A methionine in a loop near the N-terminus marks one end of the binding site on this target, an Asp23/Gls24 family envelope stress response protein from Bacillota. The binder is an 89-residue minibinder. Every structure here is computed, as is every verdict on whether a mutation strengthens, weakens or preserves binding; nothing is measured.

Target sequence: MKSSSMNTHMGNISIDNEVIAQYAGSVAMECFGIVGMAGINVRDGVFGLLKKESMTRGINVSLTPEGKLVIDFHVIVSYGVNIPTVADNLIDSVRYKVEEFTGLEIEKMNVFVEGVKVID

Starting binder: SVGEVIAIIGRLLGLLAKVLILNVKDADPENPEKVRKAAREIKKLVERKFEEAKKKLEETGGKEIVTIIIQTEFNGKIYRPTVKYVKAN

Co-folded model of the target and the binder:
Amino acid sequence: MKSSSMNTHMGNISIDNEVIAQYAGSVAMECFGIVGMAGINVRDGVFGLLKKESMTRGINVSLTPEGKLVIDFHVIVSYGVNIPTVADNLIDSVRYKVEEFTGLEIEKMNVFVEGVKVID
Amino acid sequence: SVGEVIAIIGRLLGLLAKVLILNVKDADPENPEKVRKAAREIKKLVERKFEEAKKKLEETGGKEIVTIIIQTEFNGKIYRPTVKYVKAN
């Protein structure tokens, strides 16, 4: 089981990383230019756009030794978008919402653009 | 302090409640009344689990493990998100 935790001088408080990943993914799915998360589909073993139910397979959540979050997103973006702008907006939105709800500081977010999809 | 631990657990359980409500919305997006009713029940369940954890932490002074599991079922799969407190050595 993988979880994120905070150390206090009284003890350690942890929450399943899946919970954080699900919330971060829901925020990311609302961001302009994001088609979805990328990863290996368990149904056919093919790397690509994940179904919404499986999107957390494209999101990695971990902690630094200092107890801060590191969140990696593997995304598919829309054809023709400004990729640096899409990534910056994703980072800003996730940081704002995740830090507000968890009370945990995000040390770093990485956005890996794994593919581009034409949306007509 | 025990109060700080309780506050952190409350915030994490609040996040958990929001995630569970999103899962209900995803499972039945065309029935907003059913979603609102399920959201209220989720909030009540999470609040009850929080009060149980708070009482345990206050009674033990944070010296015992507290494990909070909110078991739900979505699309035929059981989901058991967990928040846990473990006393420092």

That methionine, target M10, meets both main parts of the binder's interface. The binder's first helix lays V2, V5, I8, I9 and L12 across target M6, M10, I13 and I15, then continues over target V19, Q22, Y23 and F101. The binder's third strand pairs with the target strand through backbone hydrogen bonds to N12 and S14, and binder A88 extends the pairing to target M10. Each design below is made from, and compared with, the working design, meaning the best so far.

The predicted outcome of L16E for engagement of the target is a large loss. Binder L16, in the first helix, rests against target V19; with glutamate there, the complex has no reliable modelled arrangement. The likely cause is the cost of pressing a charged group against a nonpolar side chain. Leucine stays.

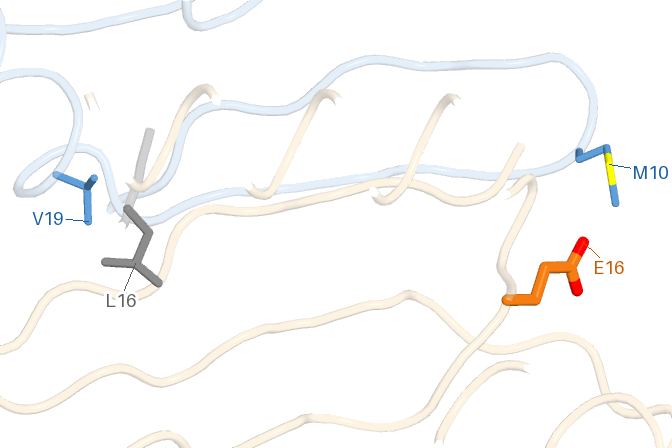
L16E laid onto the earlier pose, with the old side chain gray, the new one orange, and target M10 and V19 blue. Throughout, dashed lines are the polar contacts of just the one model drawn; only those that persist from model to model count as bonds in the text.

Binding is evaluated for D26R, which is predicted to help. Far along the first helix, aspartate forms a salt bridge with target K52, whereas arginine simply lies against that lysine. Elsewhere, binder R11 picks up target F101 and binder L12 picks up target M6. Charge alone would favor aspartate, so the added packing may outweigh the lost bridge. This becomes the working design.

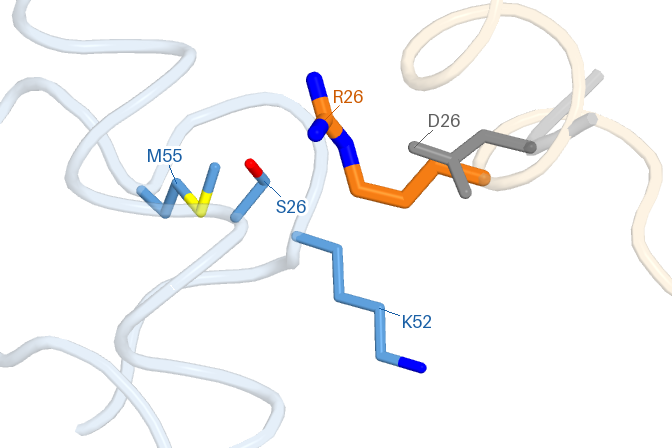
D26R with target S26, K52 and M55.

Versus the working design, L15P is predicted to bind far worse. Binder L15 sits mid-helix among target V19, Y23 and F101, and the proline variant cannot be placed with confidence. Proline offers less nonpolar reach and lacks the amide hydrogen a helix needs, so it probably damages both the contact and the helix.

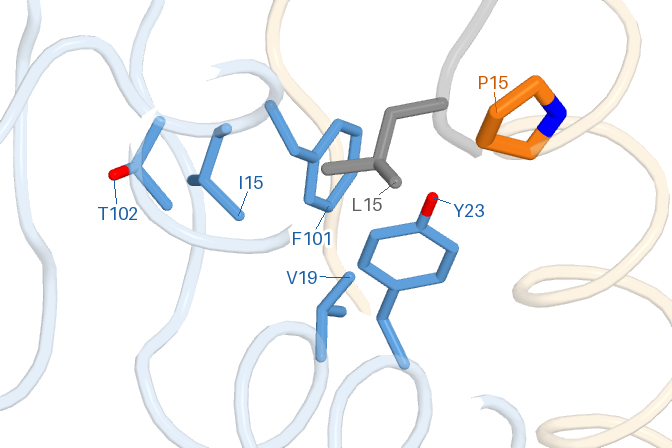
L15P with target I15, V19, Y23, F101 and T102.

If G62L is made, the binder is expected to bind the target far worse. Binder G62 is a loop residue that only grazes target M10, yet leucine leaves no dependable model of the complex. So faint a contact explains little. The loop may need backbone angles that suit glycine, or there may be no room for a side chain.

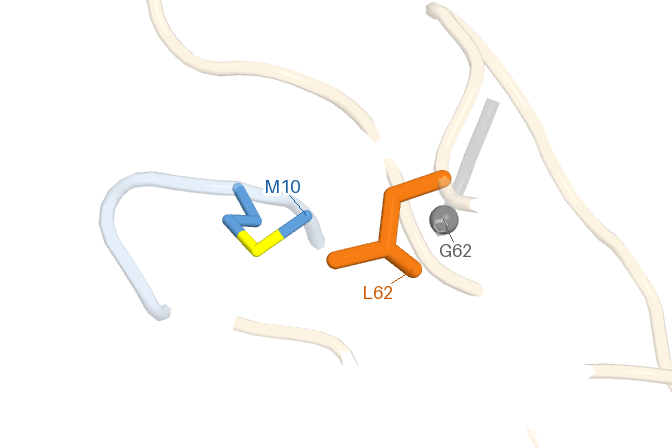
L62 of the G62L variant, laid onto the earlier pose beside target M10.

For L12V, the computed outcome is a loss. Valine still touches target M6 and I15 from the first helix, as leucine does, but binder R11 loses target F101 and binder T82 loses its hydrogen bonding to target D16. The shorter, beta-branched side chain may alter how the binder sits. Leucine is kept.

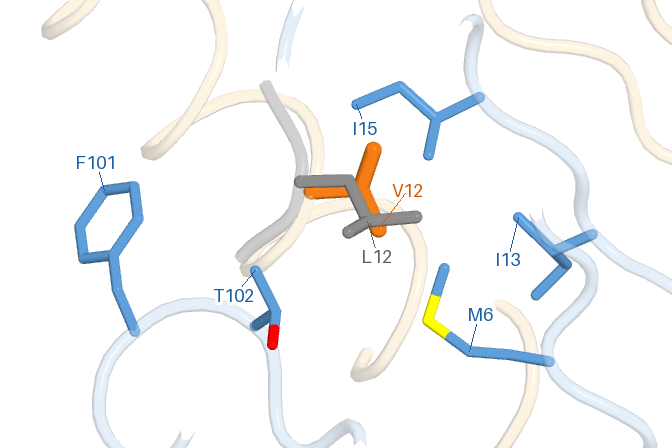
L12V with target M6, I13, I15, F101 and T102.

Evaluation of L16V shows a large gain in predicted binding. Both side chains lean on target V19, so the contacts do not explain the difference. Taken with the glutamate result, it suggests a tight nonpolar spot where a smaller hydrophobic residue fits more easily. The working design now carries L16V+D26R.

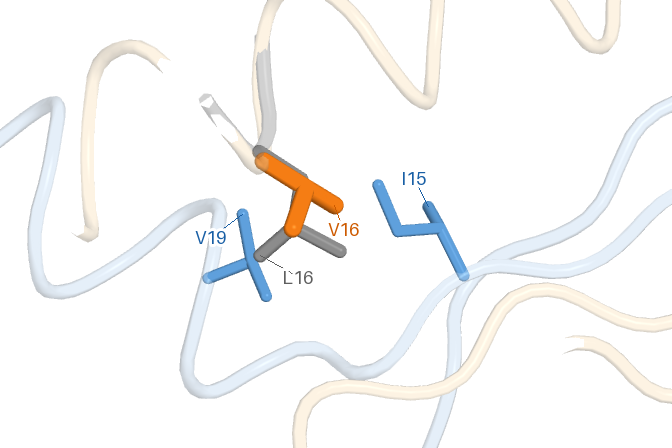
L16V with target I15 and V19.

Against this working design, R26K binds far worse in the model. Arginine lies along target K52, while lysine only brushes target Q22, S26 and M55. Binder S1 gains a hydrogen bond to target H9, but binder K18 and V19 both leave target Y23, and binder R11 leaves target F101. Positive charge is evidently not enough here; arginine's longer reach or flat guanidinium group may matter.

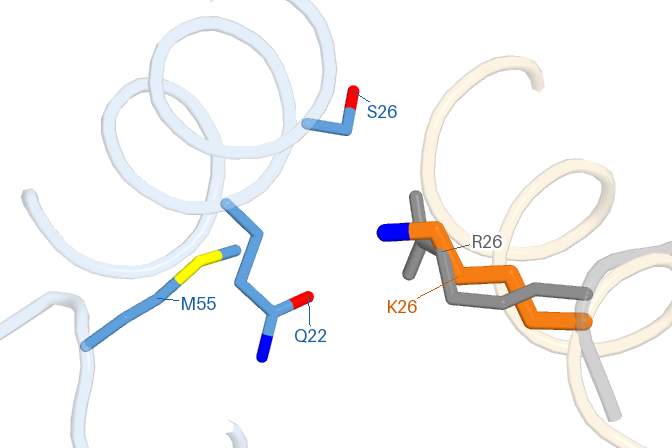
R26K with target Q22, S26 and M55, the old binder laid onto the new pose.

With L22H made, the binder is expected to hold the target far less well. Leucine at this helix position scarcely reaches target S26, whereas histidine presses against it and forms a hydrogen bond. Binder L15 also gains target T102, and binder V19 gains target F101. However, binder L15 and K18 lose target Y23, binder R11 loses target F101, and binder R26 comes close to the like charge of target K52. The new bond seems a poor trade for that rearrangement.

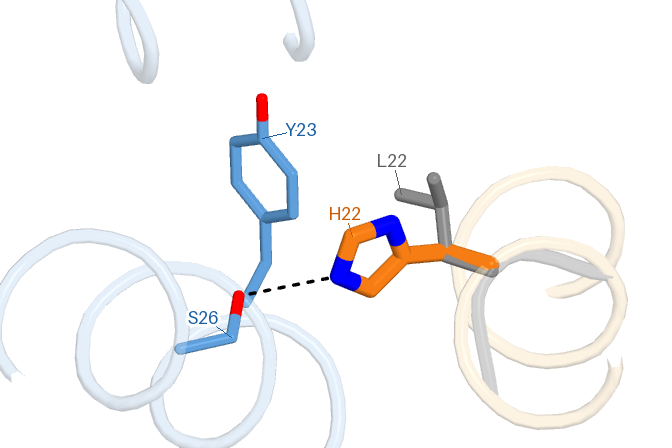
L22H with target Y23 and S26, the old binder laid onto the new pose.

The modelled outcome of L22W is essentially no change. Tryptophan reaches past leucine's light touch to cover target S26 and M55, and binder R26 gains a hydrogen bond to the backbone of target K52. Binder K18 loses target Y23, so gains and losses may cancel. Bulk alone is therefore unlikely to be histidine's problem. The working design keeps L22.

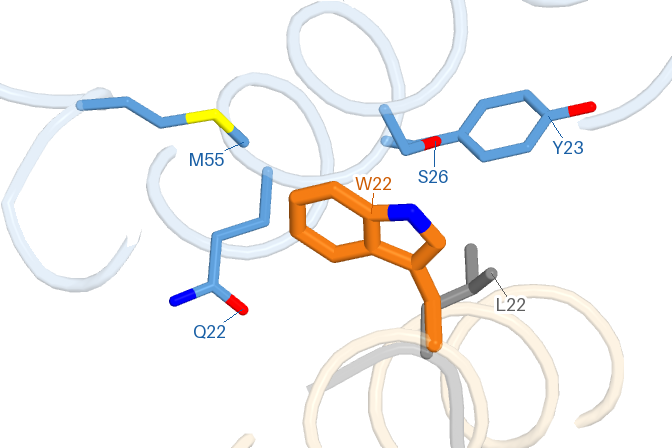
L22W with target Q22, Y23, S26 and M55.

Binding is computed for L15Q, which hurts it. Leucine spans target V19, Y23 and F101; glutamine keeps only F101, adding a hydrogen bond to its backbone. Binder R11 and K18 both lose that same target residue. A polar amide appears to be a weak substitute for hydrophobic cover on this patch.

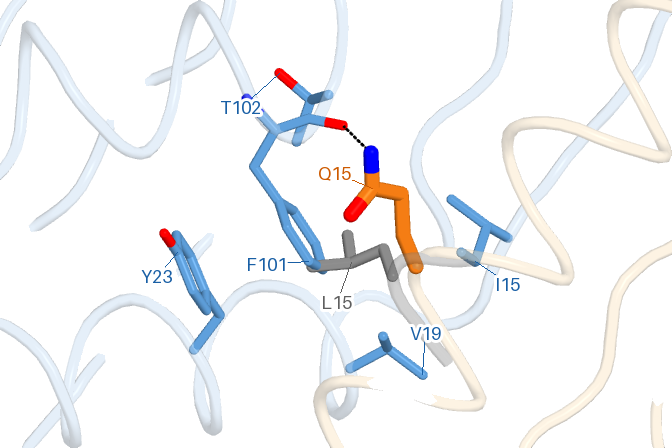
L15Q with target I15, V19, Y23, F101 and T102.

Compared with the working design, L12M is predicted to bind worse. Leucine now contacts target I15, and methionine keeps that contact while reaching target I13. Binder I9 loses target I13 in turn, and binder R11 loses target F101. Since valine also falls short, the position seems to depend on leucine's shape as well as its nonpolar character.

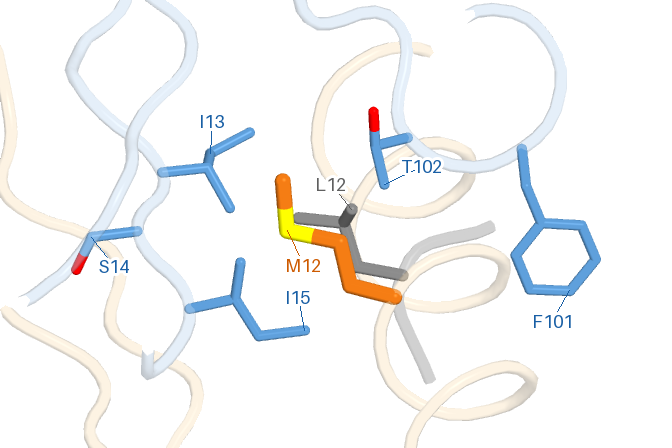
L12M with target I13, S14, I15, F101 and T102.

If K84G is made, predicted binding weakens. Either residue in the binder's third strand makes the same backbone hydrogen bond with target S14, so the contacts offer no explanation. Glycine is flexible and a poor strand former, and it may loosen the edge that pairs with the target.

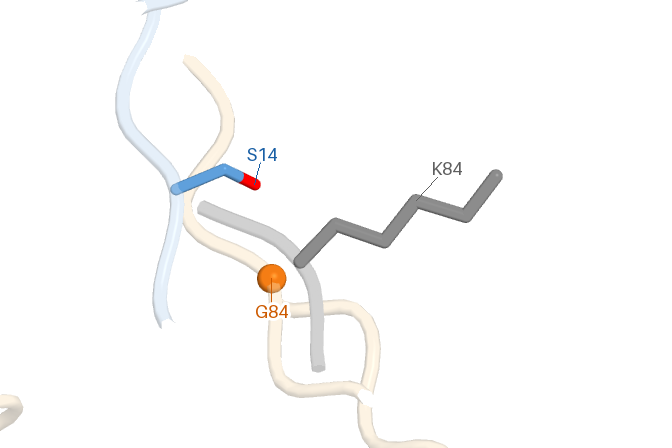
K84G with target S14.

The outcome of A88K for predicted engagement is about neutral. This binder loop residue, just past the third strand, bonds backbone to backbone with target M10 as either alanine or lysine. A main-chain contact plausibly leaves the side chain free to vary. Alanine stays in the working design.

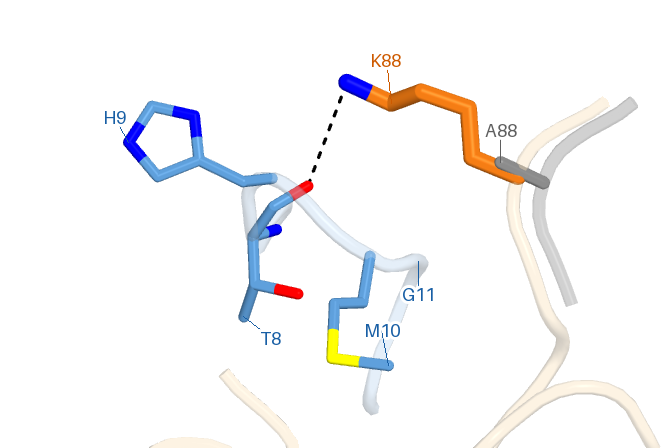
A88K with target T8, H9, M10 and G11.

When K77R is evaluated, it lowers computed binding. From the binder's second strand, lysine and arginine alike only skim target E53. The positive charge is preserved and the contacts are unchanged, which leaves the loss unexplained.

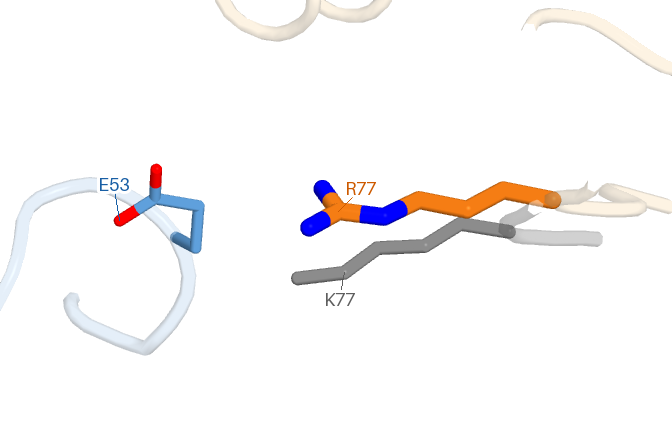
K77R with target E53.

Versus the working design, L15F is predicted to bind better. Phenylalanine retains leucine's contacts with target V19, Y23 and F101 and extends to target I15, I20 and T102. Binder R11 gains target T102 and binder L22 gains target Y23, although binder V16 no longer meets target V19. The ring probably fills this hydrophobic, partly aromatic pocket more completely. L15F joins the working design.

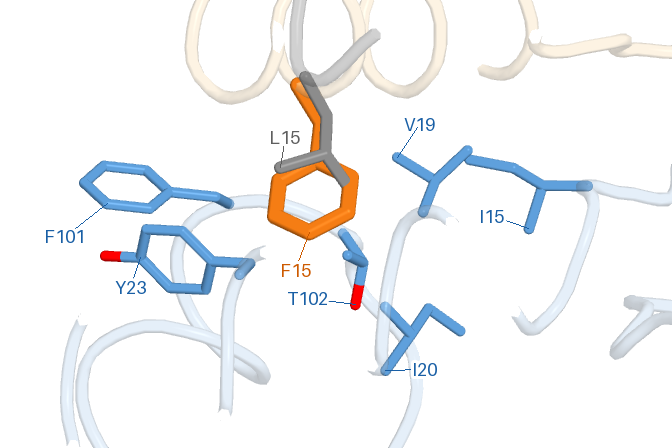
L15F with target I15, V19, I20, Y23, F101 and T102.

Making R26T is expected to weaken binding greatly. Arginine now has only glancing contact with target S26 and K52, and threonine has no lasting contact at all. Farther along the interface, binder R11 and L12 lose target T102, and binder F15 loses target I15. Short, beta-branched threonine suits a helix poorly and may disturb its seating.

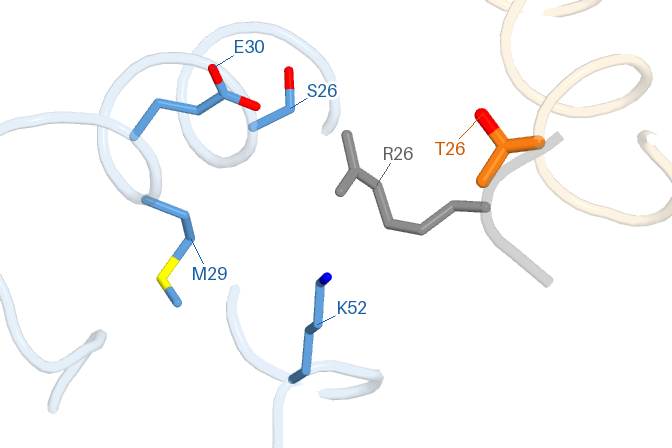
R26T with target S26, M29, E30 and K52.

The computed outcome of R26E is a loss. Glutamate hydrogen bonds to target S26 and lies against target K52, both of which arginine hardly reaches, so the contacts do not account for the result. Arginine outranks acidic, basic and neutral alternatives here, and no simple charge rule covers them. R26 stays.

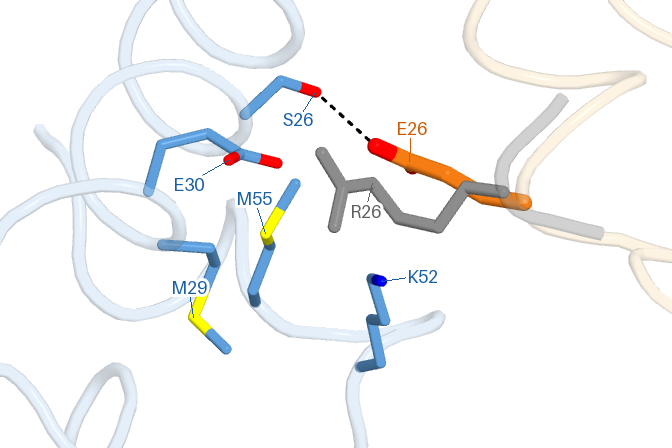
R26E with target S26, M29, E30, K52 and M55.

Binding is modelled for Y79K, which hurts it badly. Tyrosine in the binder's second strand rests on target Q22; with lysine, no trustworthy bound arrangement emerges. A flexible, charged chain cannot supply the ring's flat surface, which may support the binder's own fold as well as this contact.

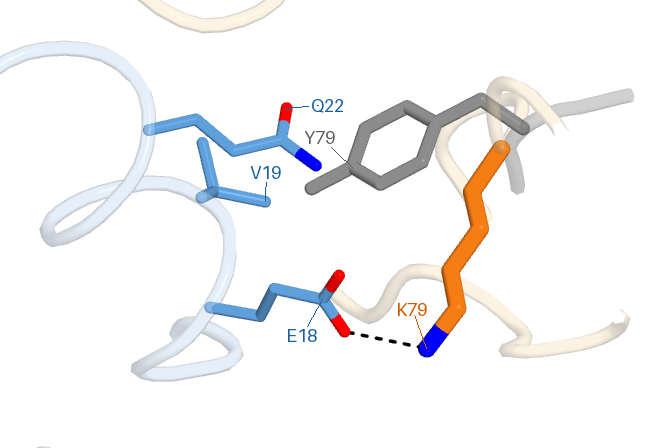
Y79K with target E18, V19 and Q22.

The best design of the series is L15F+L16V+D26R. It is predicted to bind far better than the starting binder, and its interface is modelled with confidence.

Final sequence: SVGEVIAIIGRLLGFVAKVLILNVKRADPENPEKVRKAAREIKKLVERKFEEAKKKLEETGGKEIVTIIIQTEFNGKIYRPTVKYVKAN

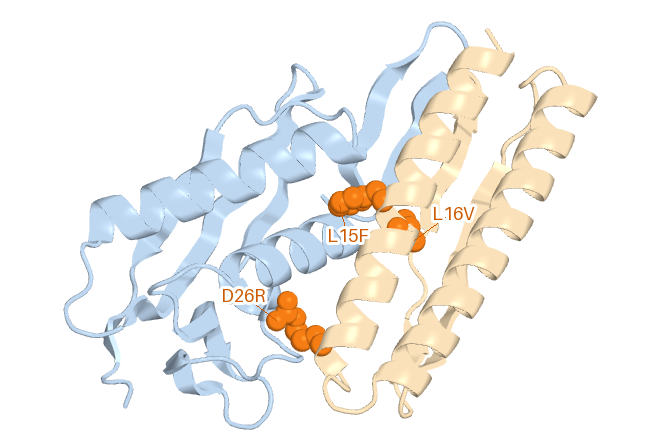
The whole final complex, with the target pale blue, the binder pale orange, and the side chains of L15F+L16V+D26R as orange spheres.

The predictions favor a binder that offers this target a hydrophobic helix face beside a paired strand. On the helix, binder V2, V5, I8 and I9 cover target M6, M10 and I13, and position 12 does better with leucine than with valine or methionine. Binder position 15 favors a large nonpolar side chain, phenylalanine being the best tried, in the pocket around target V19, Y23 and F101. Its neighbor at 16 favors the smaller valine. Binder position 22 accepts leucine or tryptophan, and position 26 favors arginine despite its slight direct contact.

Along the binder's third strand and the loop after it, T82, K84, V86 and A88 make the backbone pairing with target D16, S14, N12 and M10. Position 88 tolerates lysine, but glycine at 84 is disfavored. Binder G62, K77 and Y79 each do better than the replacement tried.

The predictions argue against proline or glutamine at binder position 15, glutamate at 16, histidine at 22, and aspartate, glutamate, lysine or threonine at 26. An added hydrogen bond or a conserved charge is no assurance of better predicted binding here, and several weaker designs give up packing around target Y23, F101 or T102.